The target is a cyclase/dehydrase from Nitrososphaerota: MNNFTLKRHSVLSQEQIFAISTDVKNFHLIMPDYFKSLDIIKQNNNEKIVYEKISFLGIPMKIKTRHVIKHPNIHEVHIFSGPTKGTRFIESYVKSGNGTIVTIDVHLNFNGILKLFSFLKSFVAKKMSQTMDDFIISAEKFHLSGTIQS

The starting design is a 63-residue minibinder: EDVRELFRRFARSGDEDDFDEFKRKFKEERRRQRDDDDFDDDEDWLDDFLKLFKRIAKQFRRQ

In silico complex, binder last:
Amino acid sequence: MNNFTLKRHSVLSQEQIFAISTDVKNFHLIMPDYFKSLDIIKQNNNEKIVYEKISFLGIPMKIKTRHVIKHPNIHEVHIFSGPTKGTRFIESYVKSGNGTIVTIDVHLNFNGILKLFSFLKSFVAKKMSQTMDDFIISAEKFHLSGTIQS
Amino acid sequence: EDVRELFRRFARSGDEDDFDEFKRKFKEERRRQRDDDDFDDDEDWLDDFLKLFKRIAKQFRRQ
């Protein structure tokens, strides 16, 4: 199974970018071309079970995710349905100068018939990395728009 | 194995007949495998998933 790491600097404070990046109900506002809807099915103190409708490479997909929020700086996303069930994103938000270093460790998993296509893992990982990078940029813009917008 | 070669063939050719052959083999191979990747979803997700493979193949070709 391929692991890869995305590392990106955000100009937002650690508290700001962490809050935006863990507020699941707003993801469809942050990146509407990717997050079509997110429905929180269950939640407790530290986790949310979410039914997500996303657009990956322009194709609608439905997945169930378990979001584990470890305050103040760790957000884990575990996919537990679909062809990539068992995939995990371990997100770390660490203060760095005036902003935040965001590190996302991705453990991509292919299930069932998709196991036959493991030669596509690096391509899929690259596209996932581009989407995650775009999310962080969009979260920054959402912060600015959300604080000014009436 | 055969489904992987059909994927690569379609990725190289862009020919819709090659993709139709890939789809047929993909569905056949999925039925042969008896693991839990079925997801209890209706059959509508399968068509969207095959469209995803088509999109992946097209972008893989551009590399």

The site is largely hydrophobic. A helical stretch of the target presents I113, L114, L116, F117, F119, L120 and F123, and all three binder helices lean on it. Binder helix 3 also reaches the strand and loop residues F56, L57, I59 and M61, while the loop leading into helix 3 meets target P83. Nothing here is measured in a lab: every structure and every effect is a computed prediction.

## L52→F

Binder L52, in helix 3, sits among target F56, L57, I59 and M61. Phenylalanine here is disfavored by the calculation. The ring keeps L57 and I59 but loses F56 and M61, and binder R4, F7 and F60 give up some packing too. The larger side chain probably fits poorly and shifts the binder.

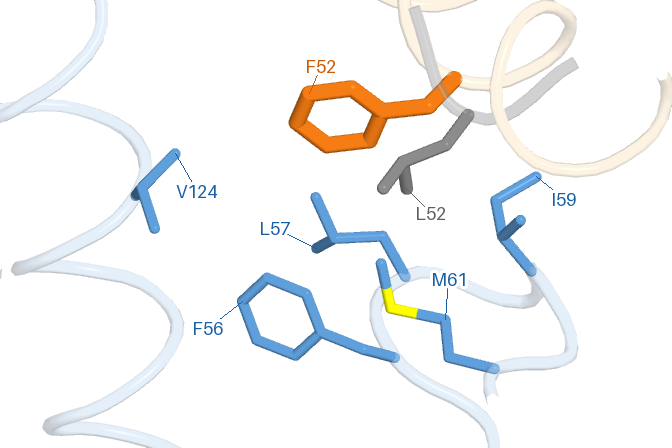
L52→F beside target F56, L57, I59 and M61, with the old side chain gray, the new one orange and target residues blue. Here and below, any dashes link polar atoms that lie close in one sampled model; the discussion ignores those that don't recur across predictions.

## F60→L

Near the end of helix 3, binder F60 rests against target L120 and F123. The calculation strongly favors leucine, and this variant becomes the working design. L60 touches only F123, so added contact does not explain the gain. Perhaps a smaller side chain lets the helix settle more comfortably.

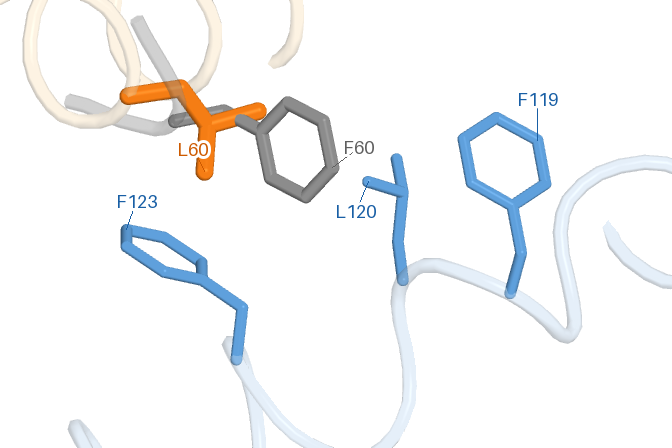
F60→L with target F119, L120 and F123.

## F26→L

Binder F26, in helix 2, lies against target I113 and F117. The substitution is disfavored. Leucine reaches the same partners, but binder E29 loses I113 and binder F39 loses P83, suggesting that the full ring helps position the surrounding structure.

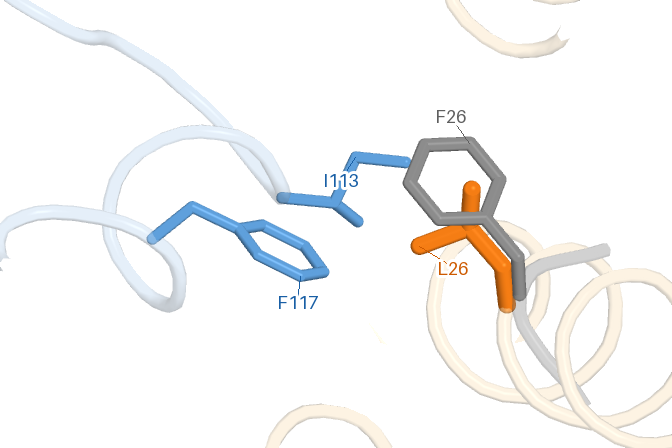
F26→L with target I113 and F117.

## F53→Y

This variant adds a hydroxyl to binder F53, which projects from helix 3 onto target L114, F117 and L120. It is strongly disfavored by the calculation. Tyrosine retains L114 and F117 but loses L120. These nonpolar surroundings probably offer the hydroxyl neither room nor a hydrogen-bond partner.

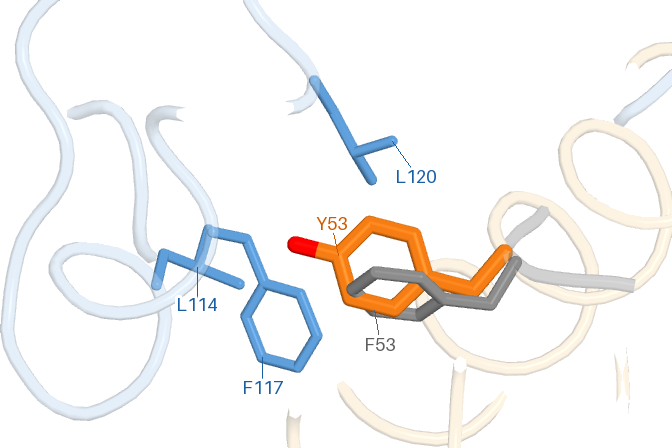
F53→Y among target L114, F117 and L120.

## F22→I

Binder F22, in helix 2, meets the ring of target F117. Isoleucine is heavily disfavored. It still touches F117, but the interface rearranges: binder R4 loses L116, F7 loses F117 and F39 loses P83, while binder F49 and I56 pick up T84 and L57 respectively. The aromatic ring may brace the helices around F117 in a way a shorter, branched side chain cannot.

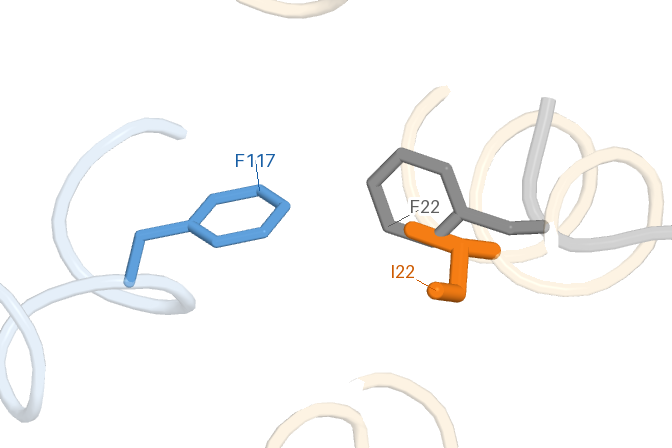
F22→I next to target F117.

## D48→F

Binder D48, in helix 3, only grazes target I59 and P60. Phenylalanine is favored by the calculation, making the working design D48→F/F60→L. The ring covers I59 and M61. Nearby, binder W45 gains G82 and F49 trades M61 for I113, while binder L52 loses L57 and F53 loses L114. Replacing a carboxylate beside hydrophobic strand residues plausibly outweighs those losses.

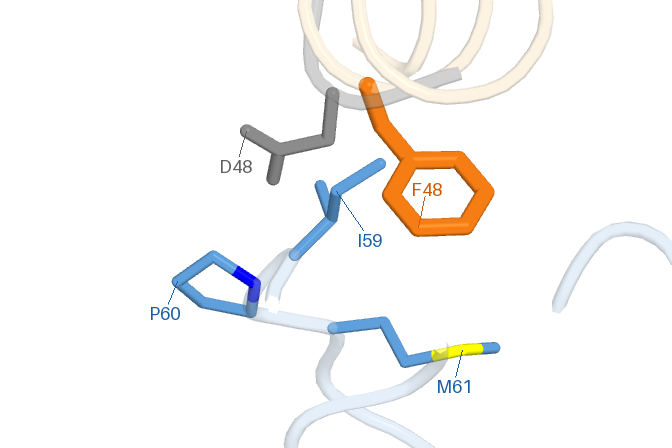
D48→F with target I59, P60 and M61.

## F26→I

Isoleucine now replaces binder F26, the helix 2 ring against target I113 and F117. The calculation disfavors this by a wide margin. Both contacts survive, yet binder R4 loses L116, F39 loses its packing on G82, and W45 loses M61. As with leucine, the losses appear elsewhere, consistent with a supporting role for the ring. Branching at the beta carbon may also suit the helix less well.

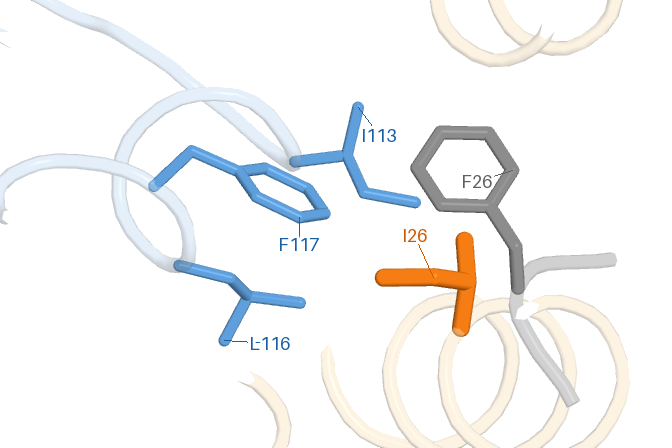
F26→I with target I113, L116 and F117.

## E29→L

Binder E29, further along helix 2, lies across target I113 and L116. Leucine is strongly disfavored. It makes only glancing contact with either, and binder W45 comes off M61. Glutamate's methylenes may supply the packing while its charge stays in water, a geometry leucine need not reproduce despite being more hydrophobic.

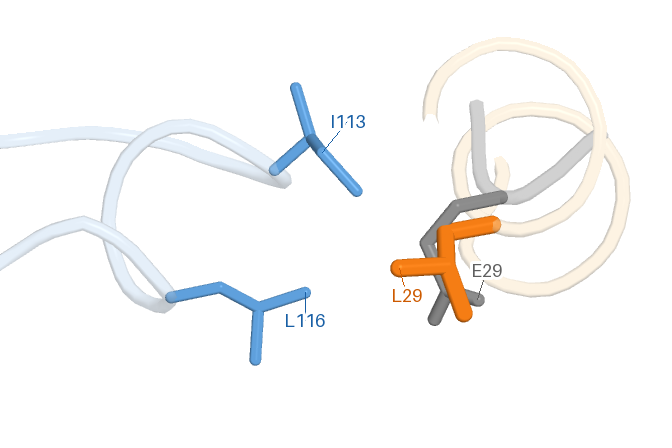
E29→L beside target I113 and L116.

## R4→S

In helix 1, binder R4 stretches over target L116, F117 and F119. The calculation disfavors serine. Only the F119 contact remains, although binder V3 picks up L116. Arginine's long side chain probably serves as a packing surface that serine is too short to replace.

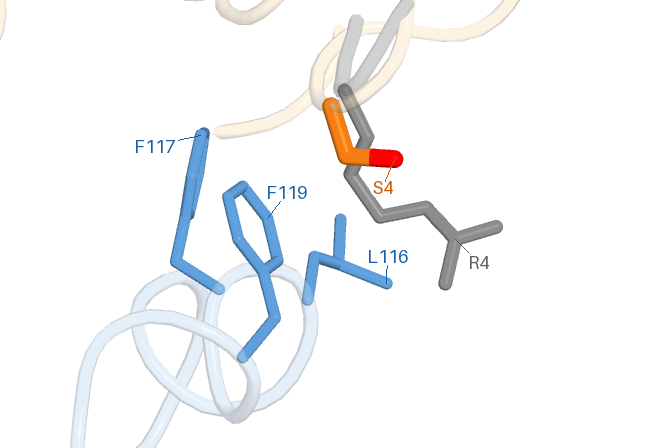
R4→S with target L116, F117 and F119.

## R8→Y

One turn along, binder R8 just brushes target F119. Tyrosine proves strongly disfavored. It does pack against F119, and binder F53 regains L114, but binder R4 loses L116 and W45 loses M61. Accommodating a ring at this edge may disturb the fit elsewhere.

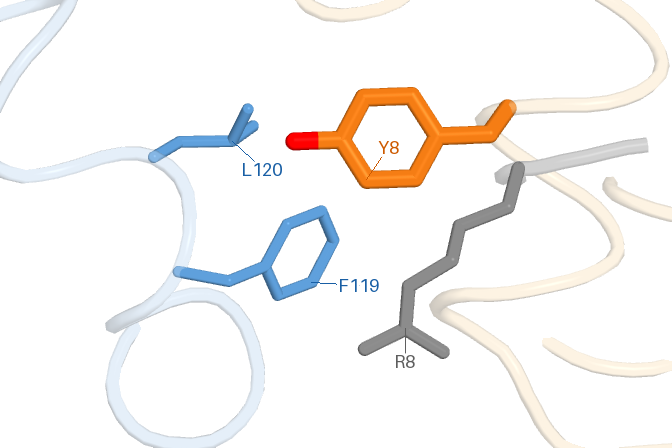
R8→Y near target F119 and L120.

## D41→Y

Binder D41, in the loop before helix 3, hydrogen-bonds to the backbone of target G82. This substitution is heavily disfavored by the calculation. Tyrosine finds no consistent contact with the target. The short aspartate likely pins the loop through a bond that a bulky ring cannot make from the same position.

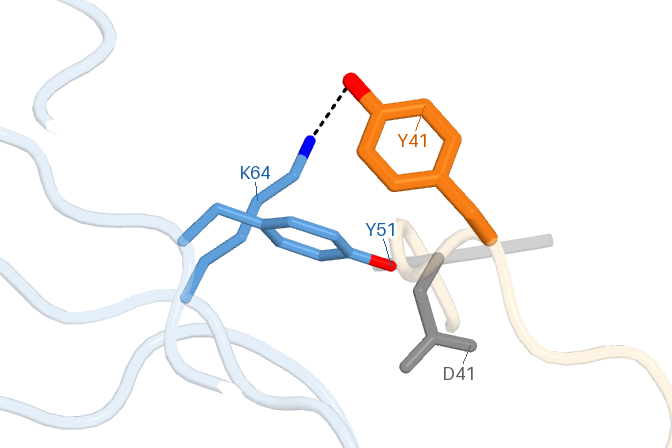
D41→Y with target Y51 and K64, the old binder superimposed on the new pose.

## W45→F

Early in helix 3, binder W45 spans target M61, G82 and P83. The calculation strongly disfavors phenylalanine. The smaller ring loses M61 and scarcely reaches G82 and P83, and a new contact between binder R55 and I59 does not compensate. Bridging the target's strand and loop seems to take the breadth of an indole.

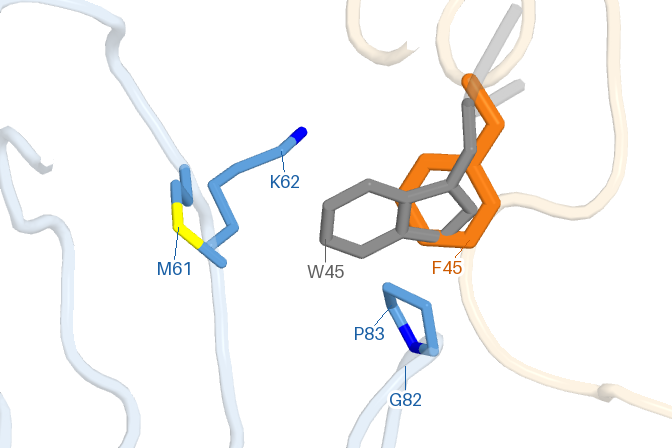
W45→F with target M61, K62, G82 and P83.

## D37→V

Binder loop residue D37 makes only marginal contact with target G112. Valine is strongly disfavored, even though it packs against target N111 and binder R55 gains I59. The contacts do not explain this. Aspartate may better support the loop's shape or its exposure to water.

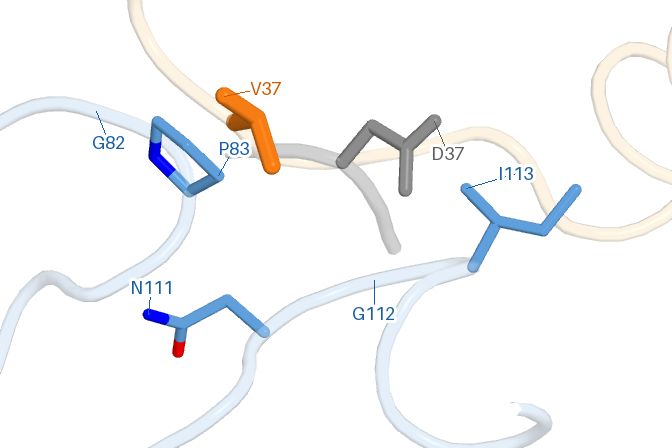
D37→V near target G82, P83, N111, G112 and I113.

## F7→I

Binder F7, in helix 1, nestles among target F117, F119 and L120. Isoleucine is sharply disfavored by the calculation. The variant cannot be placed reliably on the target, so its contacts are unknown. A reasonable inference is that the ring helps seat helix 1 on this aromatic patch.

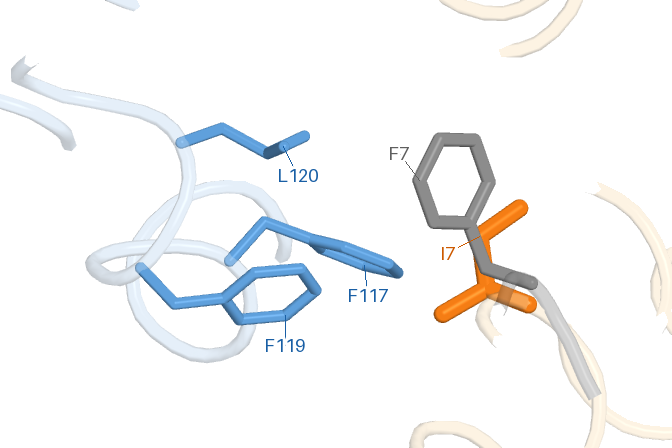
F7→I with target F117, F119 and L120, the variant superimposed on the earlier design's pose.

## F26→L with F48 present

Leucine is tried at binder position 26 in the D48→F/F60→L background, where F26 still contacts target I113 and F117. Here it is strongly disfavored. Leucine keeps both partners and nothing else is lost, so the contacts leave the penalty unexplained. Together, the variants at this position suggest that the ring's size and shape matter beyond which residues it reaches.

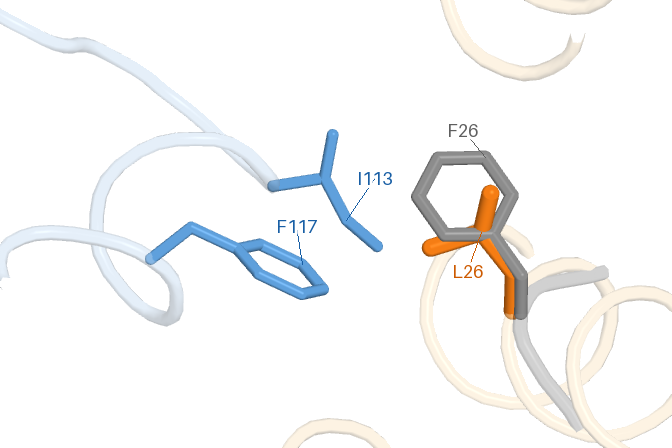
F26→L beside target I113 and F117.

## F48→T

Binder F48, in helix 3, lies over target I59 and M61. Threonine is favored by the calculation, and the working design becomes D48→T/F60→L relative to the start. T48 keeps only M61, while binder L52 shifts from I59 to M61. With threonine ahead of phenylalanine and both ahead of aspartate, the earlier gain may owe more to removing the charge than to adding a ring. The smaller residue may also leave L52 more room.

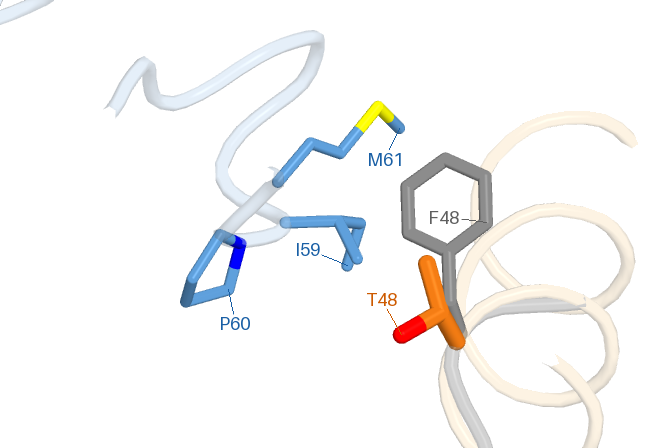
F48→T with target I59, P60 and M61.

## F39→Y

In the binder loop, F39 packs against target G82, P83 and N111 and shares a main-chain hydrogen bond with G82. The calculation is essentially indifferent to tyrosine, so the working design keeps F39. All those contacts persist, while binder D40 gains K85 and R55 loses its packing on L57. The hydroxyl presumably has room here but little to contribute.

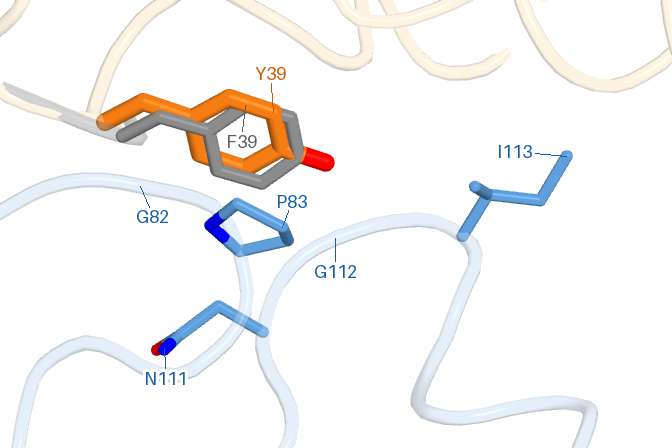
F39→Y with target G82, P83, N111, G112 and I113.

## F53→L

Leucine replaces binder F53, the helix 3 ring lying against target L114, F117 and L120. The variant is strongly disfavored. L53 reaches only F117, and the binder loop loses the backbone hydrogen bonds from D38 to target K85 and from F39 to target G82. Given the tyrosine result, this pocket appears to suit a side chain that is both large and wholly nonpolar.

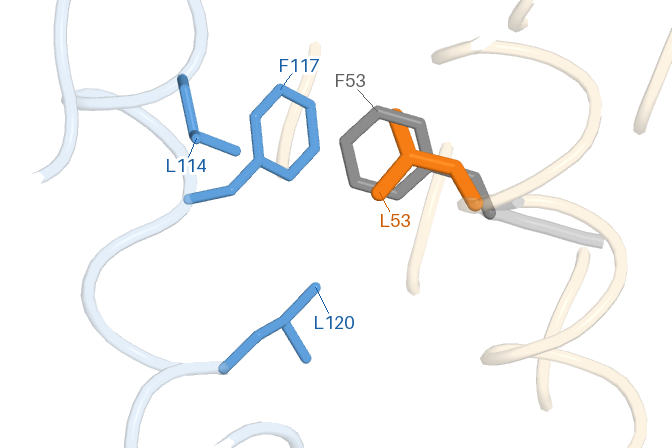
F53→L among target L114, F117 and L120.

## The resulting design

The best design of the run is D48→T/F60→L, strongly favored by the calculation over the start: EDVRELFRRFARSGDEDDFDEFKRKFKEERRRQRDDDDFDDDEDWLDTFLKLFKRIAKQLRRQ

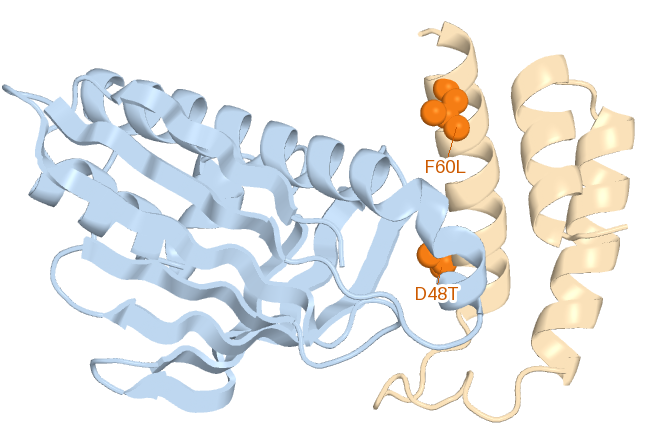
The whole final complex, with the target pale blue, the binder pale orange and the substituted side chains T48 and L60 as orange spheres.

## What this target wants

The predictions favor a set of binder phenylalanines, F7, F22, F26 and F53, gathered around the target's hydrophobic helical stretch from I113 to L120. Every aliphatic replacement tried at these positions is disfavored, as is a hydroxyl at 53. At the rim, binder R4 is preferred over a short serine, probably for its reach.

Along helix 3, the preferred size depends on the position. The predictions favor a broad tryptophan at 45 to bridge target M61 and P83, a small uncharged threonine at 48 beside M61, and leucine over phenylalanine at both 52 and 60.

The binder loop contributes polar anchors in the final model: D41 and the F39 backbone hydrogen-bond to target G82, and position 39 accepts phenylalanine or tyrosine. Binder D35 and D38 form salt bridges with target K115 and K85 respectively, though no variant tests them.

The predictions argue against adding hydrophobic groups simply because the site is greasy. Binder R8, E29, D37 and D41 are each strongly preferred to the more hydrophobic residue tried in their place, even where that replacement gains a contact.